Researcher: The target is the molecular chaperone Tir, possibly a single domain of it, and the binder is an antibody Fv.

Target: MSENFKKVKAFLQELEYTILQENSDEELFVVEKDDAGITNLIIDCEDPIVIIEGVLFDVKTKTTELFESLLKKNREIIHGAFVLDETGTKVFFRDTLQLENLDLNELEASLNSLELLLSEYATEIIEFSK

Starting binder: VH: EVQLQQSGPELVKPGASVKISCKASGYTFTNYKMNWMKQSPEKSLEWIGEIKPKTGATTDNQKFKAKATLTVDKSSSTAYMQLKSLTSEDSAVYYCARRGGEYWGQGTSVTVSS VL: DIVLTQSPASLAVSLGQRATISCRASESLSNPLKSSLQWYQQKPGQPPKVLIYAISYRASGVPARFSGSGSGTDFSLNIHPVEEDDIAMYFCQQFSLSSSTFGGGTKLEIK

Folding the sequences together gives this model.
Amino acid sequence: MSENFKKVKAFLQELEYTILQENSDEELFVVEKDDAGITNLIIDCEDPIVIIEGVLFDVKTKTTELFESLLKKNREIIHGAFVLDETGTKVFFRDTLQLENLDLNELEASLNSLELLLSEYATEIIEFSK
Amino acid sequence: EVQLQQSGPELVKPGASVKISCKASGYTFTNYKMNWMKQSPEKSLEWIGEIKPKTGATTDNQKFKAKATLTVDKSSSTAYMQLKSLTSEDSAVYYCARRGGEYWGQGTSVTVSS
Amino acid sequence: DIVLTQSPASLAVSLGQRATISCRASESLSNPLKSSLQWYQQKPGQPPKVLIYAISYRASGVPARFSGSGSGTDFSLNIHPVEEDDIAMYFCQQFSLSSSTFGGGTKLEIK
């Protein structure tokens, strides 16, 4: 277990995330914070970066209106963004941070951005998933 | 080294109660949810429920809600499951497992005899 | 509750060949805000042990010959090449926000 993986684990614990999966070979966590509506969030340590990813919804119908709306919302997101998978059939939250000198404040800011995104866009995420 | 040590086998009469313990070691008990499973003699697995040790909050399978009560003792890093009003249908091996499924207790055999 | 139907219930495969185990969900698991799917191996006399989590991620220490795939309602565990050490019961499990369920299990034997 690398020092970066141990550090990220300690930060997740301090931020009160529950660990659902811990893979020391891949240096990856799956985490949740129930009261923030976050589950199945992937925290992937791939030196020199950590990748924070969570699938938000499946794309039922690809429309210009949907993608335009997501791109416009990305202007309002402080950390991370709405992104598509390779096939354009899943929308997820993604952020990347530098592992070198990563501190609690930086990880917290990214995770708080996701918490805020889910709080502010809950109704719209439901609409998009239809 | 992560270990989940369960209490020993139980042979009990119908109508009795049993309390199975699951002592966790080698990790921070409050960072992970604890799950309980029933494995019947036919080998089928059923999820009984899970408990969040930090708060004591549970998510329970409705089938087992009247049968099983999940609790924790944070000071001893021990999870408990109480089974009540036992019948022959409750005869099984019961497991605790840390959420994620990488670590399971050794199992506790409960036999309800007439 | 989401019912998971595994098939086949029993499977005999020659050493070195491919074993494929199916798990079908009664409701779609493509909504990650609701559910996730795992695969377990249980050898005789032992508790189950996770092989695959989040549909296709191998757990720590699991050989590359195990792979998981699927989406929606249809999921598979693939073992290739099959080795003698793979004789076991295999289960799928889903976690939803409110419950979890297991498939009925598949017994793998070497023929």
């Amino acid at each position: 277990m690398s020092e970066n993986f141990k550090k990220v684990k300690a930060f997740l614990q301090e931020l009160e995330y529950t660990i659902l999966q811990e893979n020391s070979d891949e240096e990856l966590f799956v985490v949740e914070k129930d009261d923030a509506g976050i589950t199945n969030l992937i925290i992937d340590c791939e030196d020199p970066i950590v990748i924070i990813e969570g699938v938000l919804f499946d794309v039922k119908t690809k429309t210009t209106e949907l993608f335009e709306s997501l791109l416009k919302k990305n202007r309002e997101i402080i950390h991370g963004a709405f992104v598509l998978d390779e096939t354009g059939t899943k929308v997820f939250f993604r952020d990347t941070l530098q592992l070198e000198n990563l501190d609690l404040n930086e990880l917290e800011a990214s995770l708080n951005s996701l918490e805020l995104l889910l709080s502010e866009y809950a109704t719209e995420i439901i609409e998009f998933s239809k | 080294e992560v270990q989940l040590q369960q209490s020993g086998p139980e042979l009990v009469k119908p109508g009795a109660s049993v309390k199975i313990s699951c002592k966790a070691s080698g990790y921070t008990f409050t960072n992970y949810k604890m799950n309980w499973m029933k494995q019947s003699p036919e080998k089928s697995l059923e999820w009984i429920g899970e408990i969040k040790p930090k708060t004591g909050a549970t998510t329970d399978n409705q089938k087992f809600k009247a049968k099983a009560t999940l609790t924790v003792d944070k000071s001893s890093s021990t999870a408990y499951m109480q089974l009540k009003s036992l019948t022959s249908e409750d005869s099984a091996v019961y497991y605790c497992a840390r959420r994620g499924g990488e670590y399971w207790g050794q199992g506790t055999s409960v036999t309800v005899s007439s | 509750d989401i019912v998971l139907t595994q098939s086949p219930a029993s499977l005999a495969v020659s050493l070195g060949q491919r074993a494929t185990i199916s798990c079908r969900a009664s409701e779609s698991l493509s909504n990650p805000l609701k559910s996730s799917l795992q695969w377990y191996q249980q050898k005789p006399g032992q508790p189950p042990k996770v092989l695959i989590y989040a549909i296709s991620y191998r757990a720590s220490g699991v050989p590359a010959r195990f792979s998981g795939s699927g989406s929606g309602t249809d999921f598979s565990l693939n073992i290739h090449p099959v080795e003698e050490d793979d004789i076991a019961m295999y289960f799928c499990q889903q976690f939803s926000l409110s419950s979890s369920t297991f498939g009925g299990g598949t017994k793998l034997e070497i023929k």

Where does it sit?

Modeller: Across several target strands and neighbouring helices. All structures and binding effects here are computed rather than measured. Numbering is sequential along each chain. HC and LC mark the binder's heavy and light chains, and unlabelled residues are the target's. The reference is the best design so far.

Researcher: HC Asn31 touches Gln13 and pairs backbones with Ile19, HC Lys52 grazes Thr18 and Asp34, and LC Tyr53 lies against Gln21, Leu28 and Val30, hydrogen-bonding to Asn23. How would HC Asn31→Lys/HC Lys52→Pro/LC Tyr53→Phe fare?

Modeller: Likely worse than the reference. HC Lys31 keeps only Gln13, HC Pro52 has no lasting contact, and LC Phe53 retains the packing but lacks the hydroxyl for Asn23. The lost hydrogen bonds may explain it.

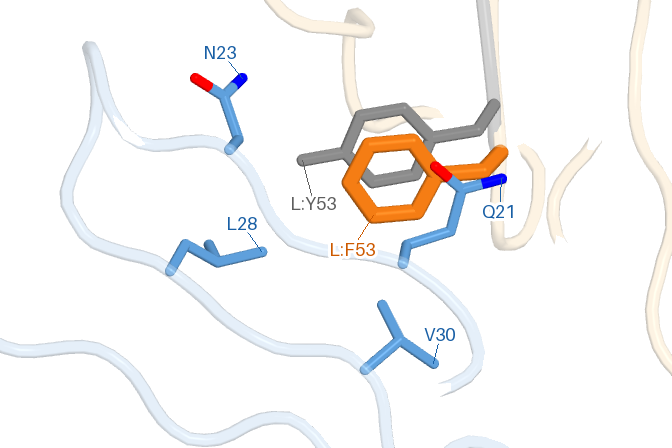
LC Tyr53→Phe near Gln21, Asn23, Leu28 and Val30, with the old side chain gray, the new orange and the target blue. In every panel, a dashed line is a polar contact in that particular model; the description keeps to bonds found in a majority of the models.

Researcher: The backbone of HC Gly100, in CDR-H3, hydrogen-bonds to Leu20 and Gln21, while LC Ser36 brushes Asn40. Does HC Gly100→Met/LC Ser36→Thr do anything to binding?

Modeller: Yes, it is predicted to weaken it greatly. No reliable pose emerges. Such close backbone contact may leave little room for a side chain.

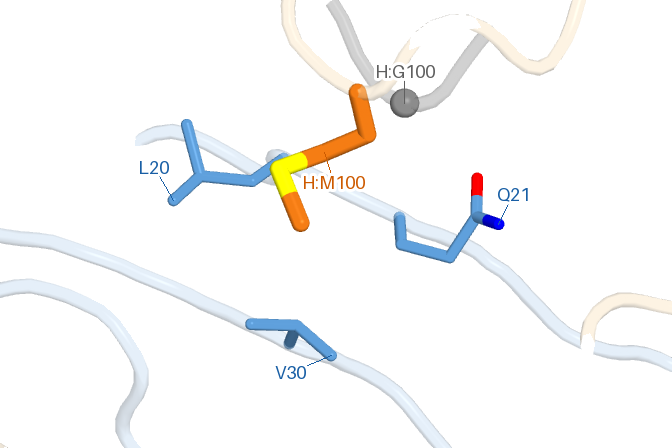
HC Gly100→Met beside Leu20, Gln21 and Val30.

Researcher: HC Gly100→Leu/LC Tyr57→Val changes that glycine and a CDR-L2 ring resting on Leu28. Does it improve complementarity?

Modeller: No, predicted binding worsens sharply, and the placement is uncertain. Crowding at the glycine's position is plausible, though losing the ring could contribute.

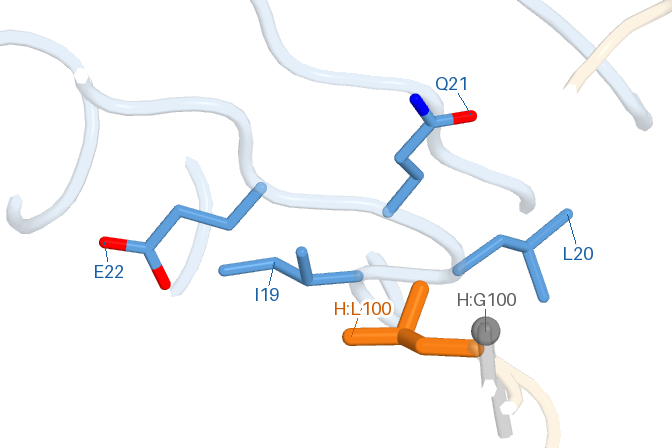
HC Gly100→Leu beside Ile19, Leu20, Gln21 and Glu22.

Researcher: LC Gln38 and LC Leu97 only skim Gln21 and Thr39, respectively. Is LC Gln38→His/LC Leu97→His deleterious?

Modeller: Yes, severely so in the prediction, with no dependable pose. Those faint contacts don't explain why.

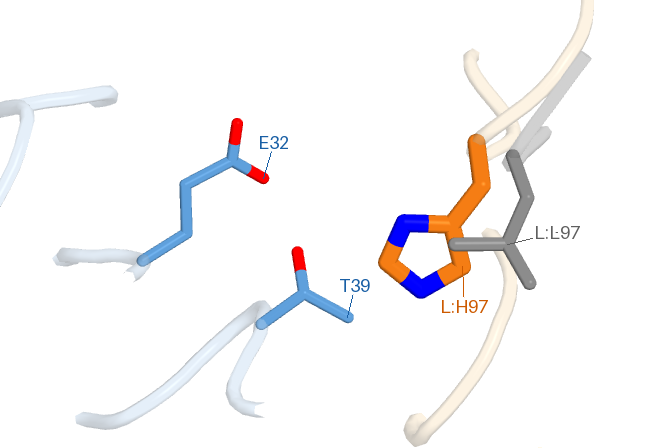
LC Leu97→His near Glu32 and Thr39, laid onto the earlier design's pose.

Researcher: LC Leu33, in CDR-L1, lightly touches Thr39, Val55 and Leu56, and LC Tyr57 rests on Leu28. Does LC Leu33→Met/LC Tyr57→Thr hurt?

Modeller: No, predicted binding is essentially unchanged, so the reference stays. LC Met33 nestles against Ile38, Gly54, Val55 and Leu56, but LC Thr57 falls out of contact and LC Ser30 loses its bond to Asp58. Gains and losses may cancel.

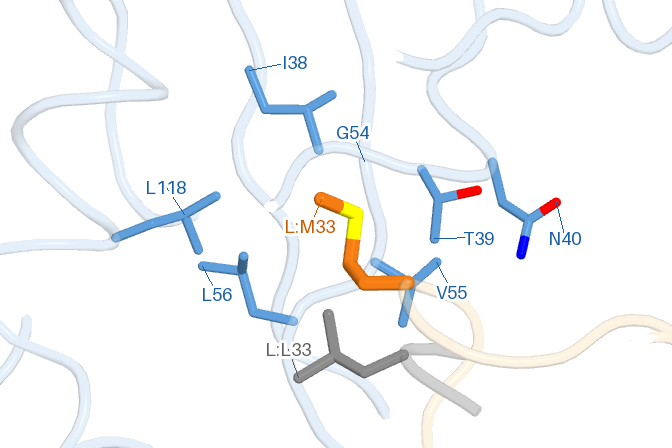
LC Leu33→Met among Ile38, Thr39, Asn40, Gly54, Val55, Leu56 and Leu118.

Researcher: HC Glu102 barely reaches Glu22, and LC Leu97 skims Thr39. True or false: HC Glu102→Gln/LC Leu97→Arg makes a weaker binder.

Modeller: False, it is predicted to be stronger and becomes the reference. HC Gln102 meets Gln21 and hydrogen-bonds to the Glu22 backbone, while LC Arg97 lies against Asp34 and Gly37. HC Arg99 gains a salt bridge to Glu32, though HC Asn31 loses its backbone pairing. Removing negative charge and adding positive charge probably suits this acidic surface.

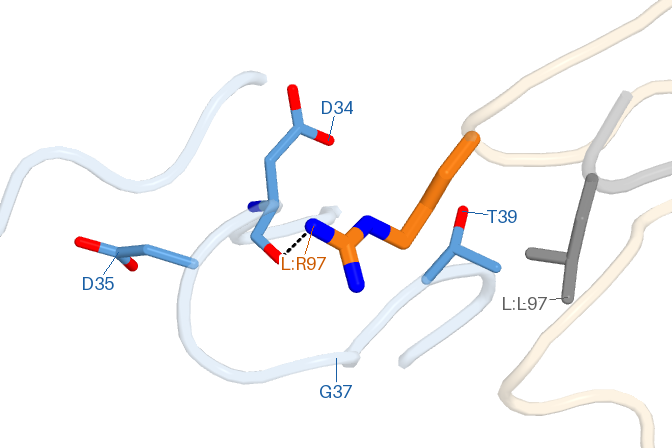
LC Leu97→Arg near Asp34, Asp35, Gly37 and Thr39.

Researcher: Besides that bridge, HC Arg99 touches Leu20. LC Ala54 grazes Asn40 and Ile42, and LC Tyr57 now covers Leu28 and Ile42. How would HC Arg99→Asn/LC Ala54→Asn/LC Tyr57→Arg fare?

Modeller: Likely far worse than the reference. HC Asn99 keeps Leu20 but loses Glu32, LC Arg57 keeps only Ile42, and LC Asn54 adds little. The missing bridge and ring are plausible causes.

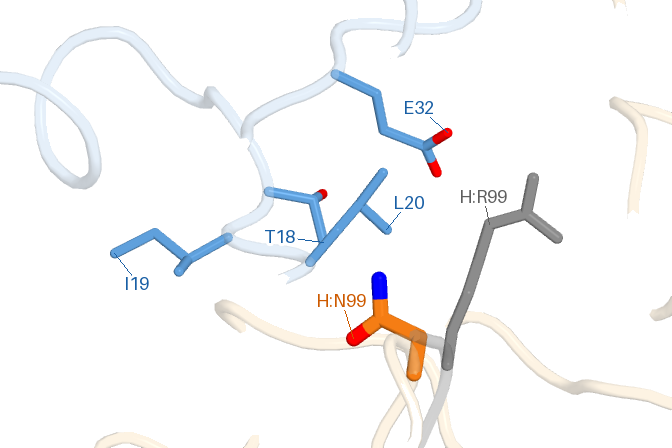
HC Arg99→Asn near Thr18, Ile19, Leu20 and Glu32.

Researcher: LC Lys34 brushes Thr39, and the framework residue LC Tyr53 lies against Gln21, Leu28 and Val30. Does LC Lys34→Gln/LC Tyr53→Val do anything?

Modeller: Yes, it strengthens predicted binding, and both changes carry forward. LC Val53 touches only Gln21, and LC Gln34 grazes Gly37 and Thr39, so their own contacts don't explain it. The light chain may settle differently: the backbones of LC Gly70 and LC Gly72 gain bonds to Lys90 and Asp58, while bonds to Gln21 and Asp25 elsewhere disappear.

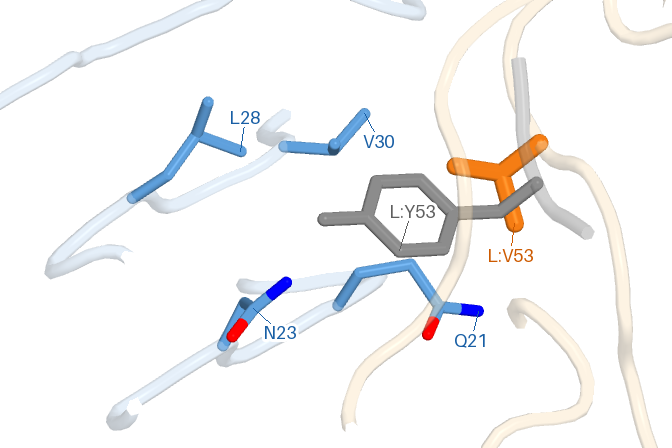
LC Tyr53→Val near Gln21, Asn23, Leu28 and Val30.

Researcher: HC Tyr32 hydrogen-bonds to Gln13 and rests on Ile19, HC Gly100 bonds to Gln21, and LC Arg97 to the Asp34 backbone. Does HC Tyr32→His/HC Gly100→Leu/LC Arg97→Asn improve complementarity?

Modeller: No, computed binding is much worse, with no trustworthy pose. Each change could disturb a hydrogen bond, so the blame can't be assigned.

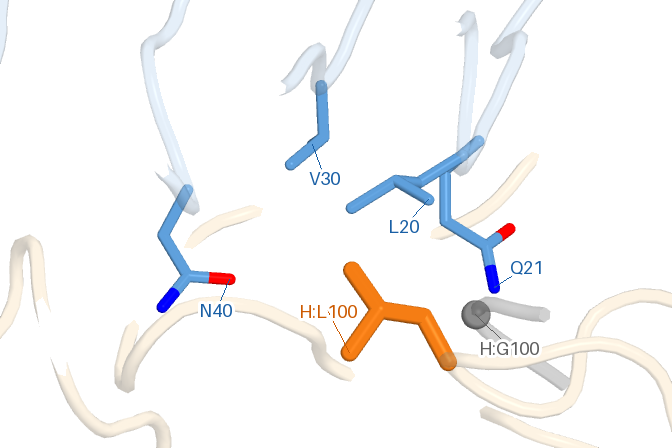
HC Gly100→Leu near Leu20, Gln21, Val30 and Asn40.

Researcher: Is HC Gly100→Leu/LC Asn31→Phe deleterious? The glycine bonds to Gln21, and the asparagine just reaches Leu56.

Modeller: Yes, the predicted loss is large and the pose unresolved. The glycine replacement recurs with different partners, making it the likelier cause.

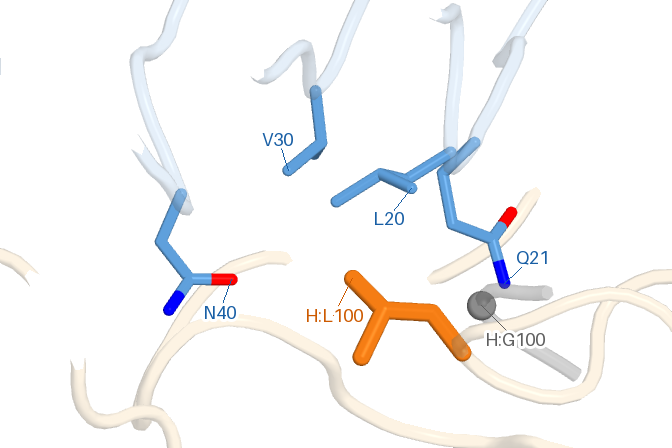
HC Gly100→Leu with Leu20, Gln21, Val30 and Asn40.

Researcher: HC Asn31 now only skims Gln13 and Thr18, while HC Gly100 and LC Arg97 bond to Gln21 and Asp34. Does HC Asn31→Arg/HC Gly100→Thr/LC Arg97→Ile hurt?

Modeller: Yes, it is expected to hurt badly, and no convincing pose appears. Even threonine may be too bulky here, although isoleucine also cannot make the arginine's side-chain bonds.

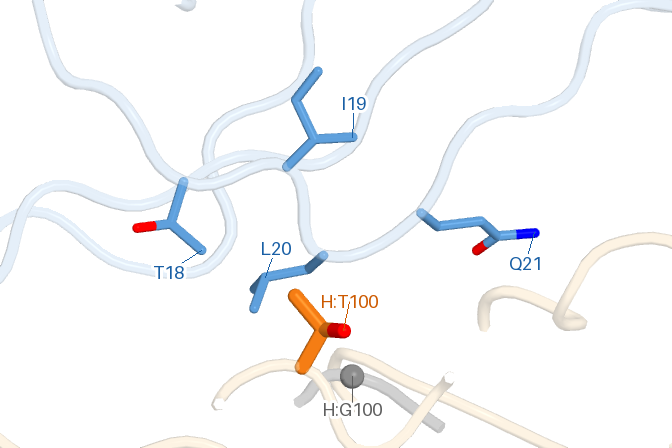
HC Gly100→Thr beside Thr18, Ile19, Leu20 and Gln21.

Researcher: HC Arg99 contacts Leu20 and Glu32. LC Leu33 now sits among Ile38, Gly54, Val55, Leu56 and Leu114, pairing backbones with Thr39 and Val55. True or false: HC Arg99→Ser/LC Leu33→Ile makes a weaker binder.

Modeller: True, far weaker in the prediction. HC Ser99 loses Glu32 and hardly reaches Leu20. LC Ile33 keeps the backbone pairing but no longer packs against Val55 or Leu56. Serine is probably too short, and isoleucine may fill the pocket less well.

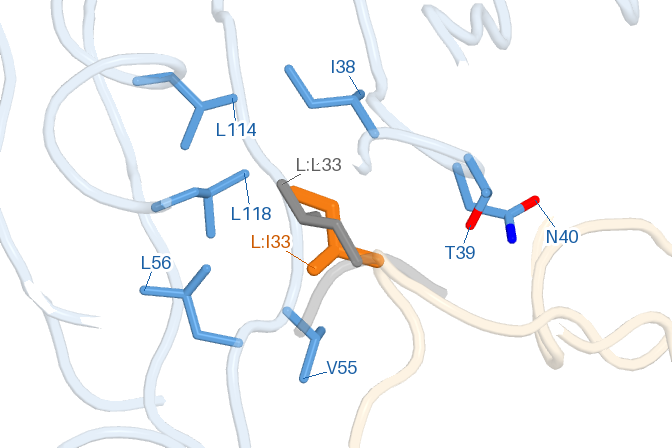
LC Leu33→Ile among Ile38, Thr39, Asn40, Val55, Leu56, Leu114 and Leu118.

Researcher: HC Arg99→Val/HC Gly100→Leu changes the neighbours holding Leu20, Glu32 and Gln21. How would it fare?

Modeller: Likely far below the reference, with no credible pose. Valine cannot bond to Glu32, and leucine probably crowds the strand.

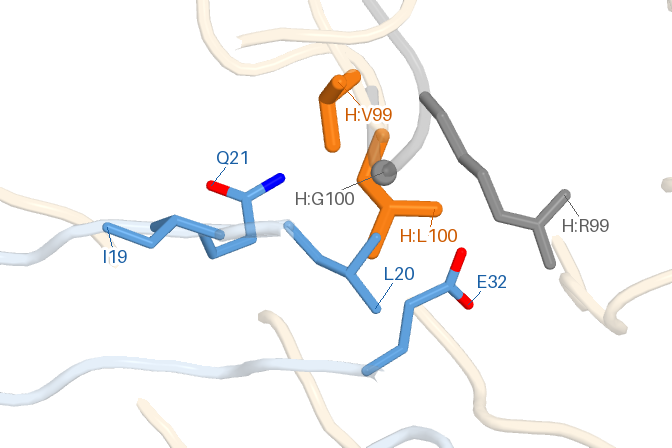
HC Arg99→Val/HC Gly100→Leu near Ile19, Leu20, Gln21 and Glu32.

Researcher: HC Gly100 bonds to Gln21, LC Leu33 fills its pocket, and LC Tyr57 covers Leu28 and Ile42. Does HC Gly100→Asp/LC Leu33→Phe/LC Tyr57→Arg do anything?

Modeller: Yes, it greatly weakens predicted binding, and the pose shifts. HC Asp100 touches Gln21 but sits near the like-charged Glu22. LC Phe33 moves to Asn40, Ile42 and Val55, and HC Lys33 loses its bridge to Asp34. Repulsion and the vacated pocket may outweigh a new bridge from LC Arg57 to Glu26.

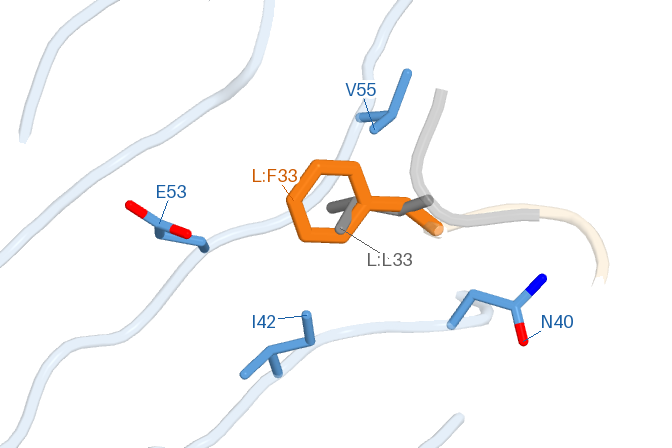
LC Leu33→Phe near Asn40, Ile42, Glu53 and Val55, with the old binder laid onto the new pose.

Researcher: HC Arg99 contacts Leu20 and Glu32, LC Ser30 hydrogen-bonds to Asp58, and LC Pro32 touches Ile125. Does HC Arg99→His/LC Ser30→Leu/LC Pro32→Leu improve complementarity?

Modeller: Yes, predicted binding improves, making this the reference. HC His99 keeps Leu20 and hydrogen-bonds to Glu32. LC Leu30 lies against Val55, Phe57 and Lys90. LC Leu32 contacts Leu56, Ala122 and Ile125 and pairs backbones with Leu56, perhaps helped by the amide hydrogen that proline lacks. Covering more hydrophobic surface probably helps, though no change is isolated.

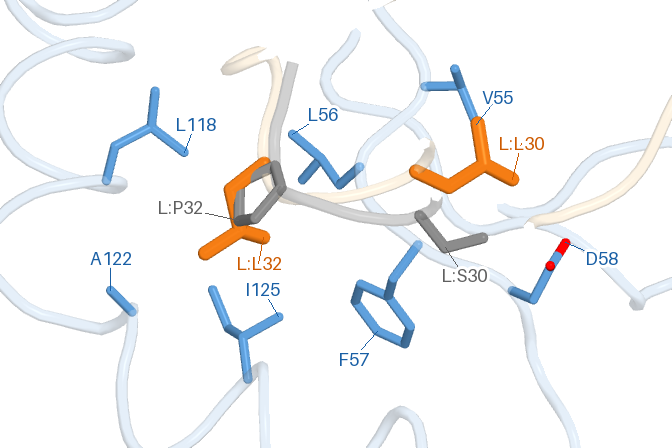
LC Pro32→Leu/LC Ser30→Leu near Val55, Leu56, Phe57, Asp58, Leu118, Ala122 and Ile125.

Researcher: HC Tyr32 still contacts Gln13 and Ile19, and LC Leu33 touches Ile38, Gly54, Leu56 and Leu114, pairing with Thr39. Is HC Tyr32→Arg/LC Leu33→Met deleterious?

Modeller: Yes, predicted binding drops. HC Arg32 bonds to the Ile19 backbone but loses Gln13 and the ring's packing. LC Met33 trades Ile38 for Leu41. Methionine appeared in a neutral design earlier, which points tentatively to the lost tyrosine.

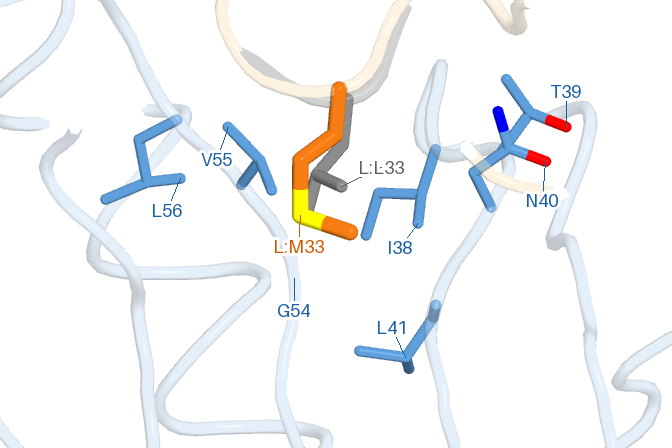
LC Leu33→Met among Ile38, Thr39, Asn40, Leu41, Gly54, Val55 and Leu56.

Researcher: Which design is best overall?

Modeller: The one carrying HC Arg99→His/HC Glu102→Gln/LC Ser30→Leu/LC Pro32→Leu/LC Lys34→Gln/LC Tyr53→Val/LC Leu97→Arg. It is predicted to bind far better than the start, with a confidently modelled interface.

Its sequence: VH: EVQLQQSGPELVKPGASVKISCKASGYTFTNYKMNWMKQSPEKSLEWIGEIKPKTGATTDNQKFKAKATLTVDKSSSTAYMQLKSLTSEDSAVYYCARHGGQYWGQGTSVTVSS VL: DIVLTQSPASLAVSLGQRATISCRASESLLNLLQSSLQWYQQKPGQPPKVLIVAISYRASGVPARFSGSGSGTDFSLNIHPVEEDDIAMYFCQQFSRSSSTFGGGTKLEIK

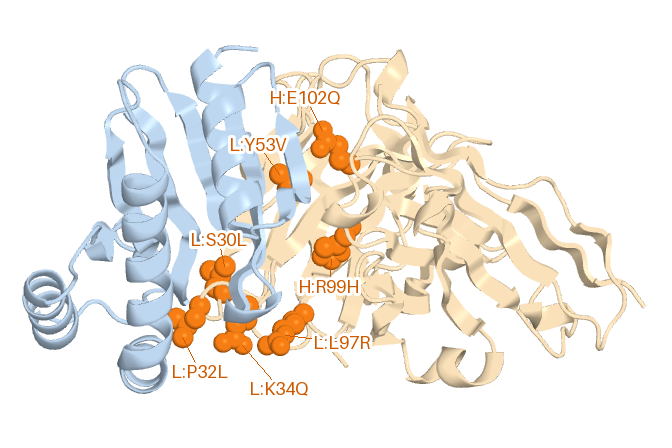
The final complex, with the target pale blue, the binder pale orange and side chains that differ from the start as orange spheres.

Researcher: What does this target want from a binder?

Modeller: The predictions favor leucines at LC 30, 32 and 33, covering the hydrophobic surface around Val55, Leu56, Phe57, Leu114 and Ile125 and making backbone bonds to Leu56 and Thr39. They favor tyrosine at HC 32 against Ile19, with LC Tyr57 covering Leu28 and Ile42.

On the acidic side, they favor HC Lys33 and HC Lys52 for salt bridges, arginine or histidine at HC 99 to reach Glu32, and neutral glutamine at HC 102. Avoid negative charge near Glu22, short side chains at HC 99 and, above all, replacing HC Gly100. Every design that replaces it is predicted to be far worse, although each carries other changes too.